Mutating an antibody Fv against a FixH family protein

The target is a FixH family protein from Niallia: MEVVIETPETIKVNEEVVIKVLVTQGDEKVEDADKVEFEINKSGEETSEKIIGRHKGDGIYFITKTFQDVGEYSVIAHVTARDMYNMPKKEFTVVPAE

The starting Fv, with each chain numbered sequentially, is: VH: EVQLLESGGGLVQPGGSLRLSCAASGFTFSKYAMSWVRQAPGKGLEWVSAIIGGIRITYYADSVKGRFTISRDNSKNTLYLQMNSLRAEDTAVYYCARRPPGNFWALDLWGRGTLVTVSS VL: QSVLTQPPSVSAAPGQKVTISCSGSSSISENNEFSWYQQLPGTAPKLLIYDDDERPSGIPDRFSGSKSGTSATLGITGLQTGDEADYYCGTLEDSTYAWVFGGGTKLTVL

All structures and effects described here come from computational prediction, not measurement.

The first step combines heavy Arg56→Tyr with light Glu30→Asp and Tyr97→Arg. Only light Tyr97 is well engaged, lying against target Lys35 and Ile52 and hydrogen bonding to the Val36 backbone. Predicted binding is weaker. The new arginine pairs with target Glu37, which apparently cannot replace the ring's contacts. The starting design remains the parent sequence, which changes only when a step improves on it.

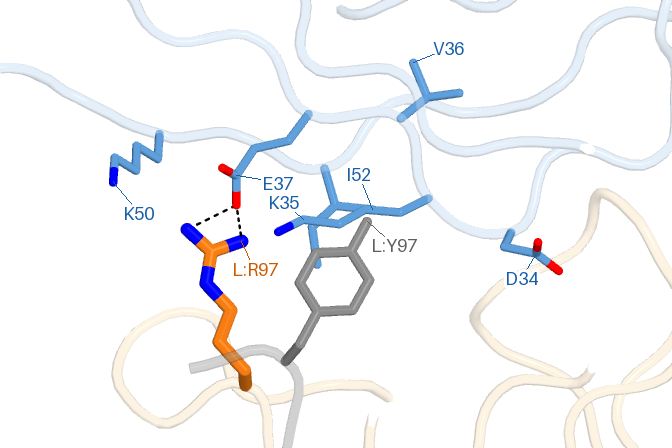
Light Tyr97→Arg near target Lys35, Glu37 and Ile52, with the old side chain gray, the new one orange and the target blue. Only one of the repeated predictions is pictured each time, with dashes for its possible hydrogen bonds; the text goes by what most predictions agree on, which may be fewer bonds.

The next step makes heavy Gly53→Gln and Phe104→Leu with light Glu33→Val and Asp94→Glu. Heavy Phe104 nestles among target residues 33–36, Ile52 and Tyr61, while light Glu33 forms a salt bridge with target Arg54. Predicted binding is far weaker, and no reliable pose emerges. Losing the central ring is one plausible cause.

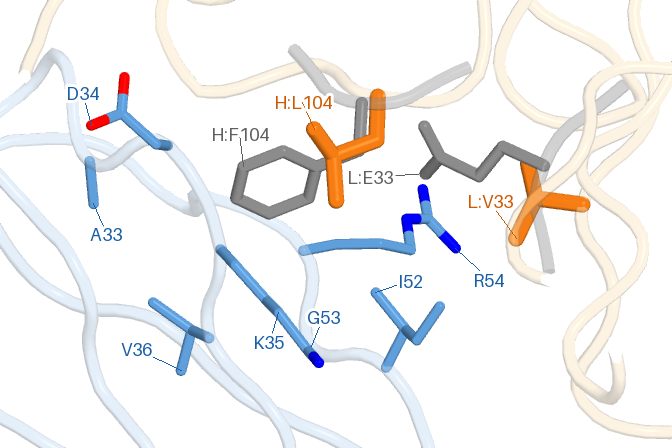
Heavy Phe104→Leu and light Glu33→Val beside target Lys35, Ile52 and Arg54.

Heavy Gly53→Asp, Gly54→Glu, Phe104→Lys and Trp105→Tyr follow. Both glycines skim target Asp83, and the tryptophan covers target Ile52, Gly53 and Arg54. The variant is predicted to bind much more weakly. Its placement is uncertain, but acids near an aspartate and a charge in a packed site could both be costly.

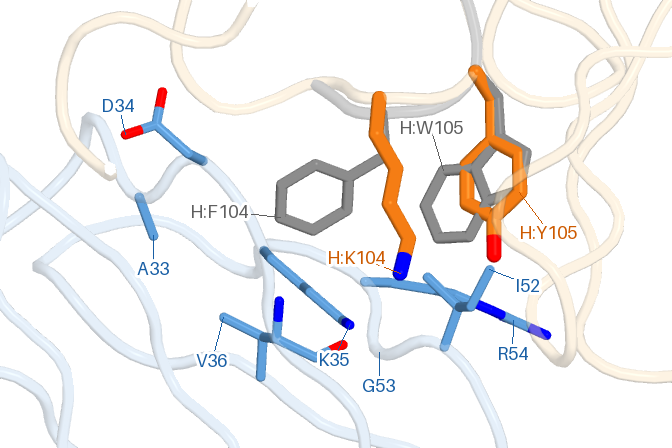
Heavy Phe104→Lys and Trp105→Tyr, overlaid on the parent pose, with target Lys35, Ile52 and Arg54.

Another step joins heavy Ile57→Lys, Arg99→Asn and Trp105→Tyr to light Asp94→Glu. The isoleucine rests on target Thr80, and the arginine hydrogen bonds to the backbone of target Asp34. Predicted binding falls sharply, leaving no dependable structure to show which mutation matters.

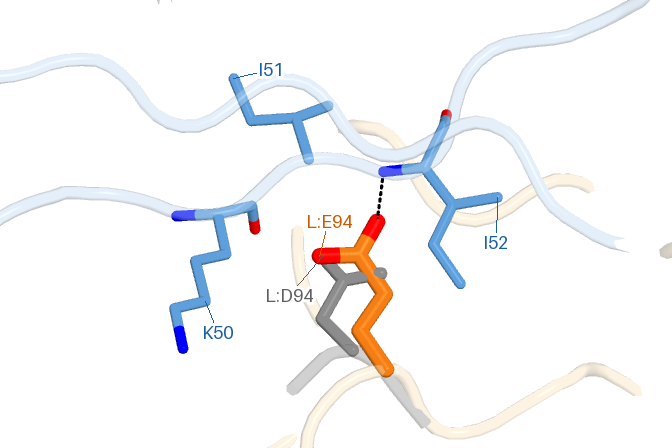
Light Asp94→Glu beside target Lys50, Ile51 and Ile52.

Heavy Gly102→Ser is tested alone, at a glycine that brushes target residues 31–33, His55 and Tyr61. Predicted binding weakens. The serine bonds to the backbone of target Glu31 and touches His55, but heavy Phe104 loses target Tyr61. Even a small side chain here may disturb the loop's packing.

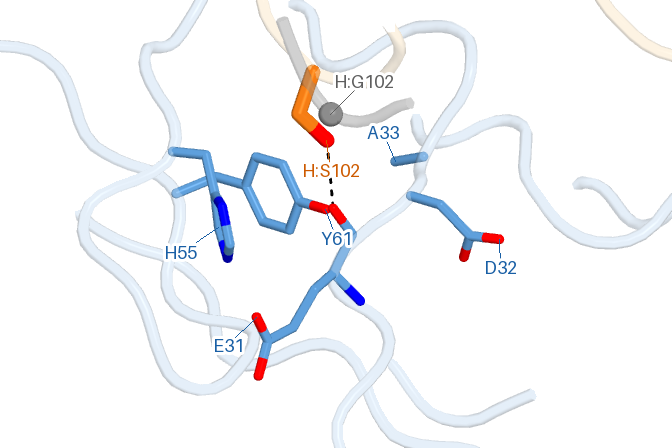
Heavy Gly102→Ser among target Glu31, His55 and Tyr61.

Heavy Ile55→Leu changes a CDR-H2 residue that only grazes target Asp83. Predicted binding is essentially unchanged. The leucine settles against target Thr80 and Asp83, seemingly to little benefit, and is not kept.

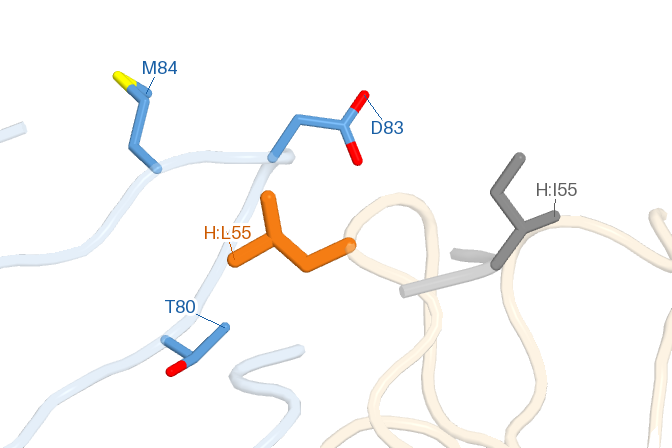
Heavy Ile55→Leu near target Thr80 and Asp83, with the parent overlaid on the new pose.

Heavy Ile52→Asn, Arg99→Tyr, Gly102→Met and Trp105→Tyr come next. Both the isoleucine and the arginine contact target Asp34. Modelled binding is far weaker, without a trustworthy pose. Changing two partners of that aspartate while enlarging the glycine may be too disruptive.

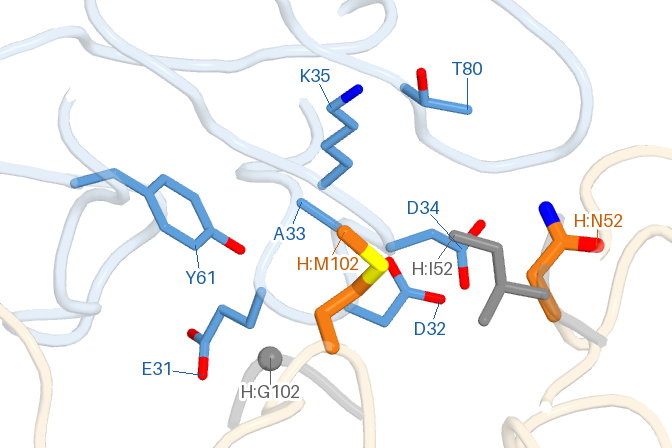
Heavy Gly102→Met and Ile52→Asn, overlaid on the parent pose, near target Asp32, Asp34 and Tyr61.

Heavy Gly102→Arg is then combined with light Asn31→Ser and Ser95→Tyr. The asparagine lies on target Ile51 and Ile63 and bonds to the Thr64 backbone, while light Ser95 skims target Glu37. A large loss of predicted binding results. The complex is unresolved, so crowding at the former glycine and the shorter reach of light Ser31 are only possibilities.

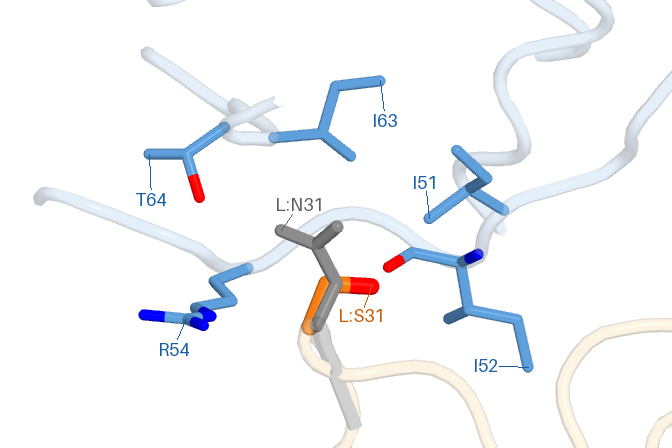
Light Asn31→Ser, overlaid on the parent pose, with target Ile51, Ile63 and Thr64.

Light Glu33→Thr alone replaces the salt-bridge partner of target Arg54. Binding is predicted to be weaker. Threonine still touches the arginine without pairing with its charge, and heavy Phe104 loses target Tyr61. The lost ion pair may matter because nothing replaces it.

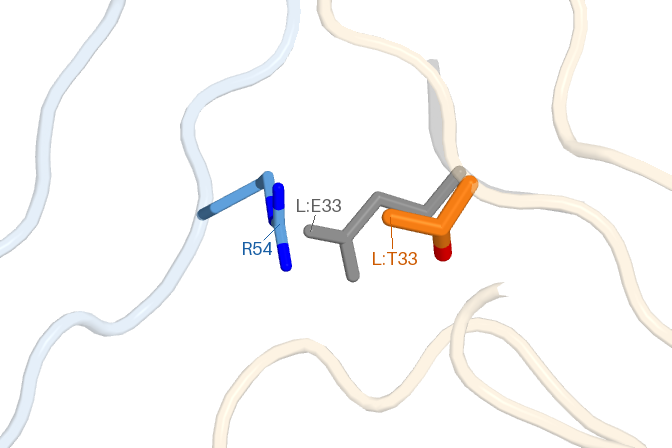
Light Glu33→Thr next to target Arg54.

The following step makes heavy Ile55→Pro, Tyr59→Gln and Phe104→Ala with light Asn31→Ser. The tyrosine just reaches target Lys35, whereas the phenylalanine and asparagine are closely engaged with the target's strands. Predicted binding is much weaker. No pose is convincing, perhaps because both chains give up packing at once.

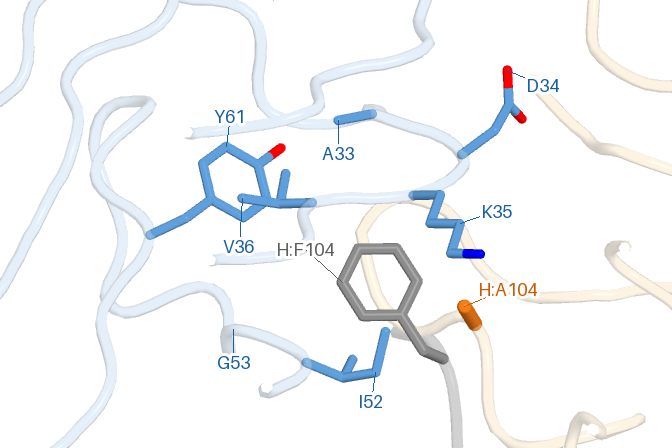
Heavy Phe104→Ala facing target Val36, Ile52 and Tyr61.

Heavy Gly53→Asp now accompanies light Ser95→Asn and Tyr97→Arg. The glycine sits near target Asp34 and Asp83, and the tyrosine covers target Lys35 and Ile52. Predicted binding drops steeply, and the Fv cannot be placed with confidence. Repulsion between aspartates may compound the loss of the ring.

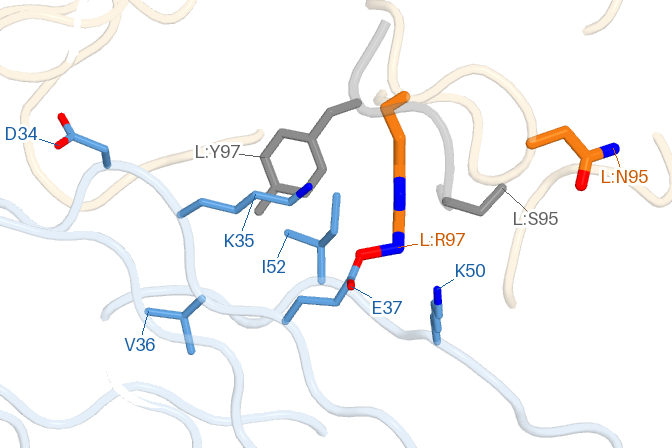
Light Tyr97→Arg and Ser95→Asn near target Lys35, Glu37 and Lys50.

Heavy Ile52→Asp and Gly102→Glu are tried with light Leu92→Ile and Asp94→Glu. Heavy Ile52 contacts target Asp34, and light Leu92 contacts target Ile52. The prediction is for far weaker binding. Although the geometry is uncertain, added acids probably suit the target's Glu31, Asp32 and Asp34 poorly.

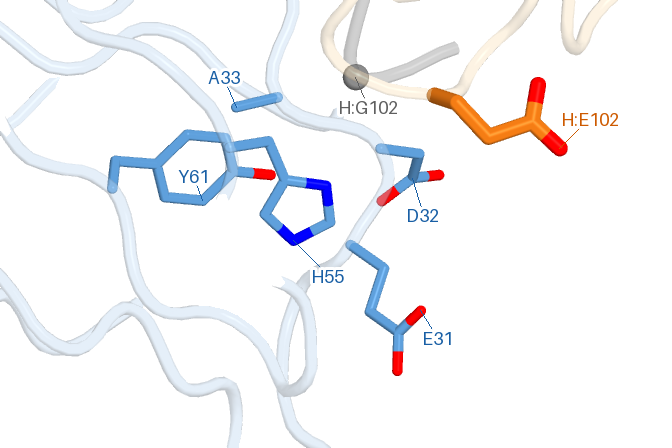
Heavy Gly102→Glu, overlaid on the parent pose, beside target Glu31, Asp32 and His55.

Next come heavy Ile52→Leu and Gly53→Ser with light Glu33→Ala. The two heavy residues border target Asp34, and the glutamate pairs with target Arg54. Predicted binding is stronger, and this variant becomes the parent sequence. The leucine keeps the packing on target Asp34, while the serine adds a hydrogen bond to it. Target Arg54 touches the alanine and finds new partners in light Asp52 and the light Asn32 backbone, which may supply the compensation missing with threonine. Heavy Trp105 also bonds to the target Gly53 backbone. No single mutation can be credited.

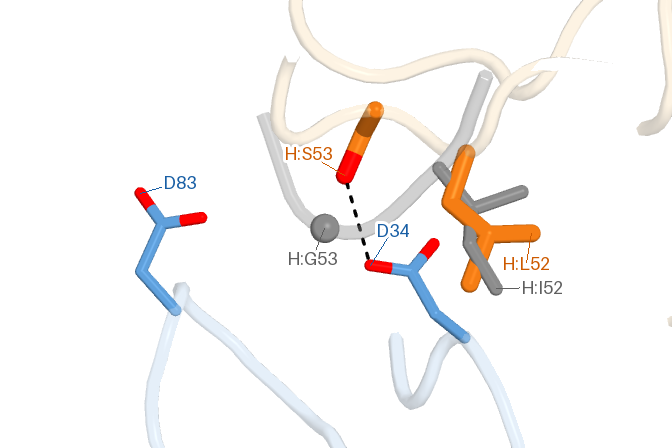
Heavy Ile52→Leu and Gly53→Ser with target Asp34 and Asp83.

Heavy Trp105→Phe alters the ring that covers target Ile52 and Arg54 and bonds to the Gly53 backbone. Predicted binding strengthens, so the mutation is carried forward. Phenylalanine keeps the packing without that hydrogen bond, and heavy Phe104 gains contact with target Ile52, although light Asn31 and Asn32 lose backbone bonds to target Arg54. The smaller ring may let the neighboring aromatics fit better.

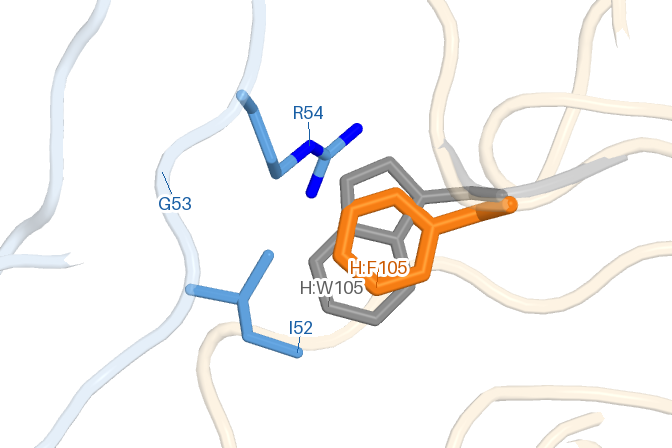
Heavy Trp105→Phe against target Ile52, Gly53 and Arg54.

This parent sequence receives heavy Leu52→Ala and Phe104→Leu with light Asp52→Glu and Asp94→Gly. The heavy residues both touch target Asp34, and light Asp52 pairs with target Arg54. Weaker binding is predicted. The alanine and glutamate preserve their predecessors' contacts, but heavy Leu104 only skims the site that phenylalanine filled, making it the likeliest cause.

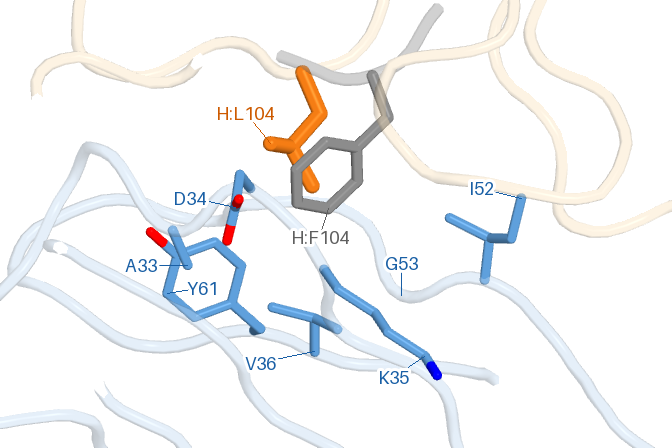
Heavy Phe104→Leu among target Ala33, Gly53 and Tyr61.

Heavy Tyr59→Trp joins light Asn31→Phe and Ala33→Tyr, at residues that meet target Lys35, Thr64 and Arg54, respectively. Predicted binding is far weaker. Light Tyr33 bonds to target Arg54, but heavy Phe105 loses that arginine and heavy Arg99 loses its salt bridge to target Asp34. Light Phe31 lies on target Glu49 and Ile51, with no bonds to Thr64. The added bulk seems to shift the interface.

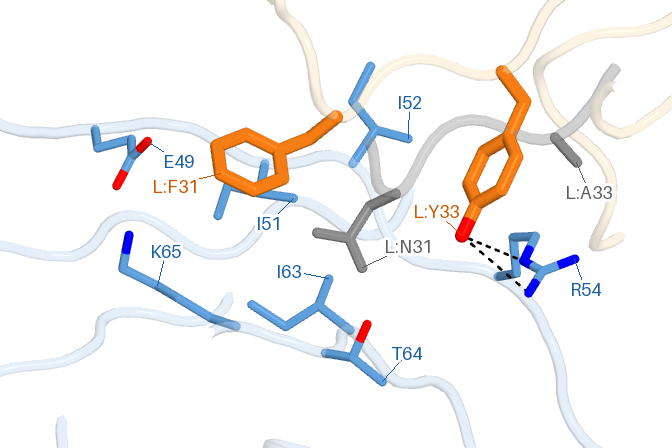
Light Asn31→Phe and Ala33→Tyr near target Glu49, Ile51, Arg54 and Thr64.

Heavy Ser53→Trp, Tyr59→Ile and Gly102→Leu are made together. The serine bonds to target Asp34, and the glycine shares a backbone hydrogen bond with target Ala33. Computed binding weakens greatly. The tryptophan spreads over target Asp32, Asp34 and Arg82, and the leucine reaches Glu31. However, heavy Phe104 leaves target Asp34 and Lys35, and the heavy Arg99 salt bridge breaks, suggesting that the new contacts displace more valuable ones.

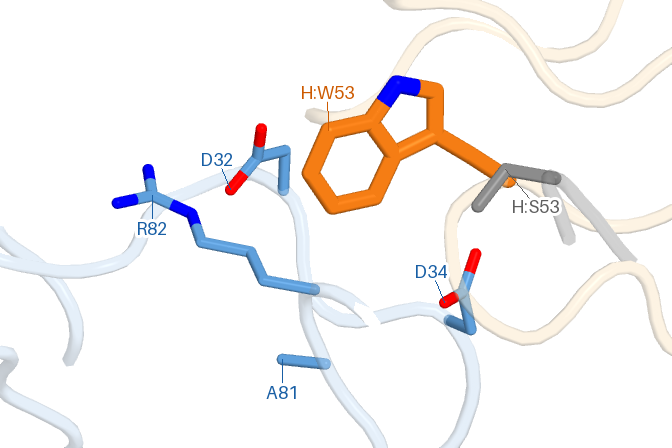
Heavy Ser53→Trp beside target Asp32, Asp34 and Arg82.

Heavy Ile55→Leu, Pro100→Arg and Pro101→Ile are combined with light Ser29→Asn. Heavy Pro101 rests on target Asp32, the serine grazes target Ile51, and the other two lack steady contacts. Predicted binding is stronger, and all four mutations are kept. Heavy Leu55 meets target Thr80 and Asp83, bonding to the latter through its backbone. Heavy Ile101 retains target Asp32, light Asn29 settles on target Ile51, and heavy Arg100 finds no lasting partner on the target. The backbones of heavy Gly54 and Gly102 now bond to target Asp34 and His55, respectively, while the bond to target Ala33 is lost. Since the leucine alone was neutral earlier, the gain may depend on its new context, perhaps including a loop freed of two prolines.

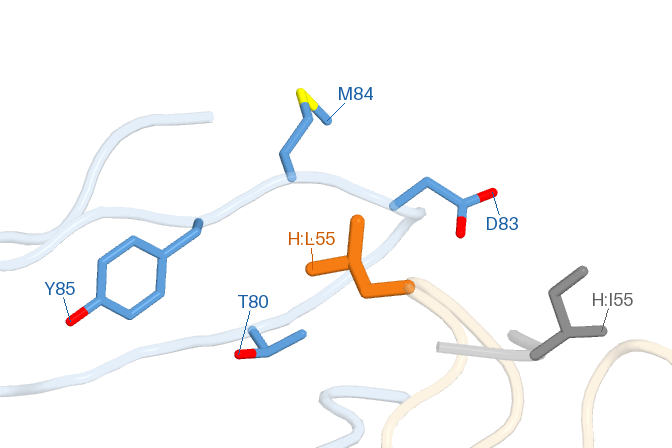
Heavy Ile55→Leu near target Thr80, Asp83 and Tyr85, with the parent overlaid on the new pose.

This variant is the best overall, with far stronger predicted binding than the starting Fv: VH: EVQLLESGGGLVQPGGSLRLSCAASGFTFSKYAMSWVRQAPGKGLEWVSAILSGLRITYYADSVKGRFTISRDNSKNTLYLQMNSLRAEDTAVYYCARRRIGNFFALDLWGRGTLVTVSS VL: QSVLTQPPSVSAAPGQKVTISCSGSSSINENNAFSWYQQLPGTAPKLLIYDDDERPSGIPDRFSGSKSGTSATLGITGLQTGDEADYYCGTLEDSTYAWVFGGGTKLTVL

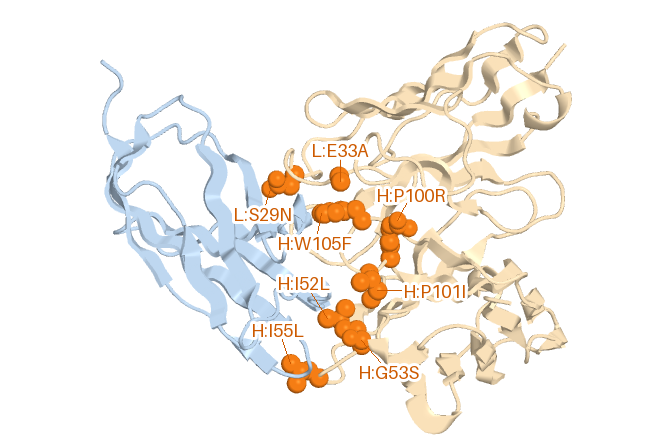
The final complex, with the target pale blue, the binder pale orange and side chains that differ from the start as orange spheres.

The predictions favor an aromatic center, with heavy Phe104 against target residues 33–36, Ile52 and Tyr61, phenylalanine rather than tryptophan at heavy 105, and light Tyr97 over target Lys35 and Ile52. Around it they favor polar partners: heavy Ser53 and Arg99 for target Asp34, light Asn31 for target Thr64, and acids such as light Asp51 and Asp52 for target Arg54. Aliphatic residues at heavy 52, 55 and 101 line the edge, although their separate benefits are unproven.

They also favor keeping glycine at heavy 102. Judging from combined mutations, the changes to avoid are a nonaromatic residue at heavy 104, acids facing target Asp32, Asp34 or Asp83, and bulky rings at heavy 53 or light 31 and 33.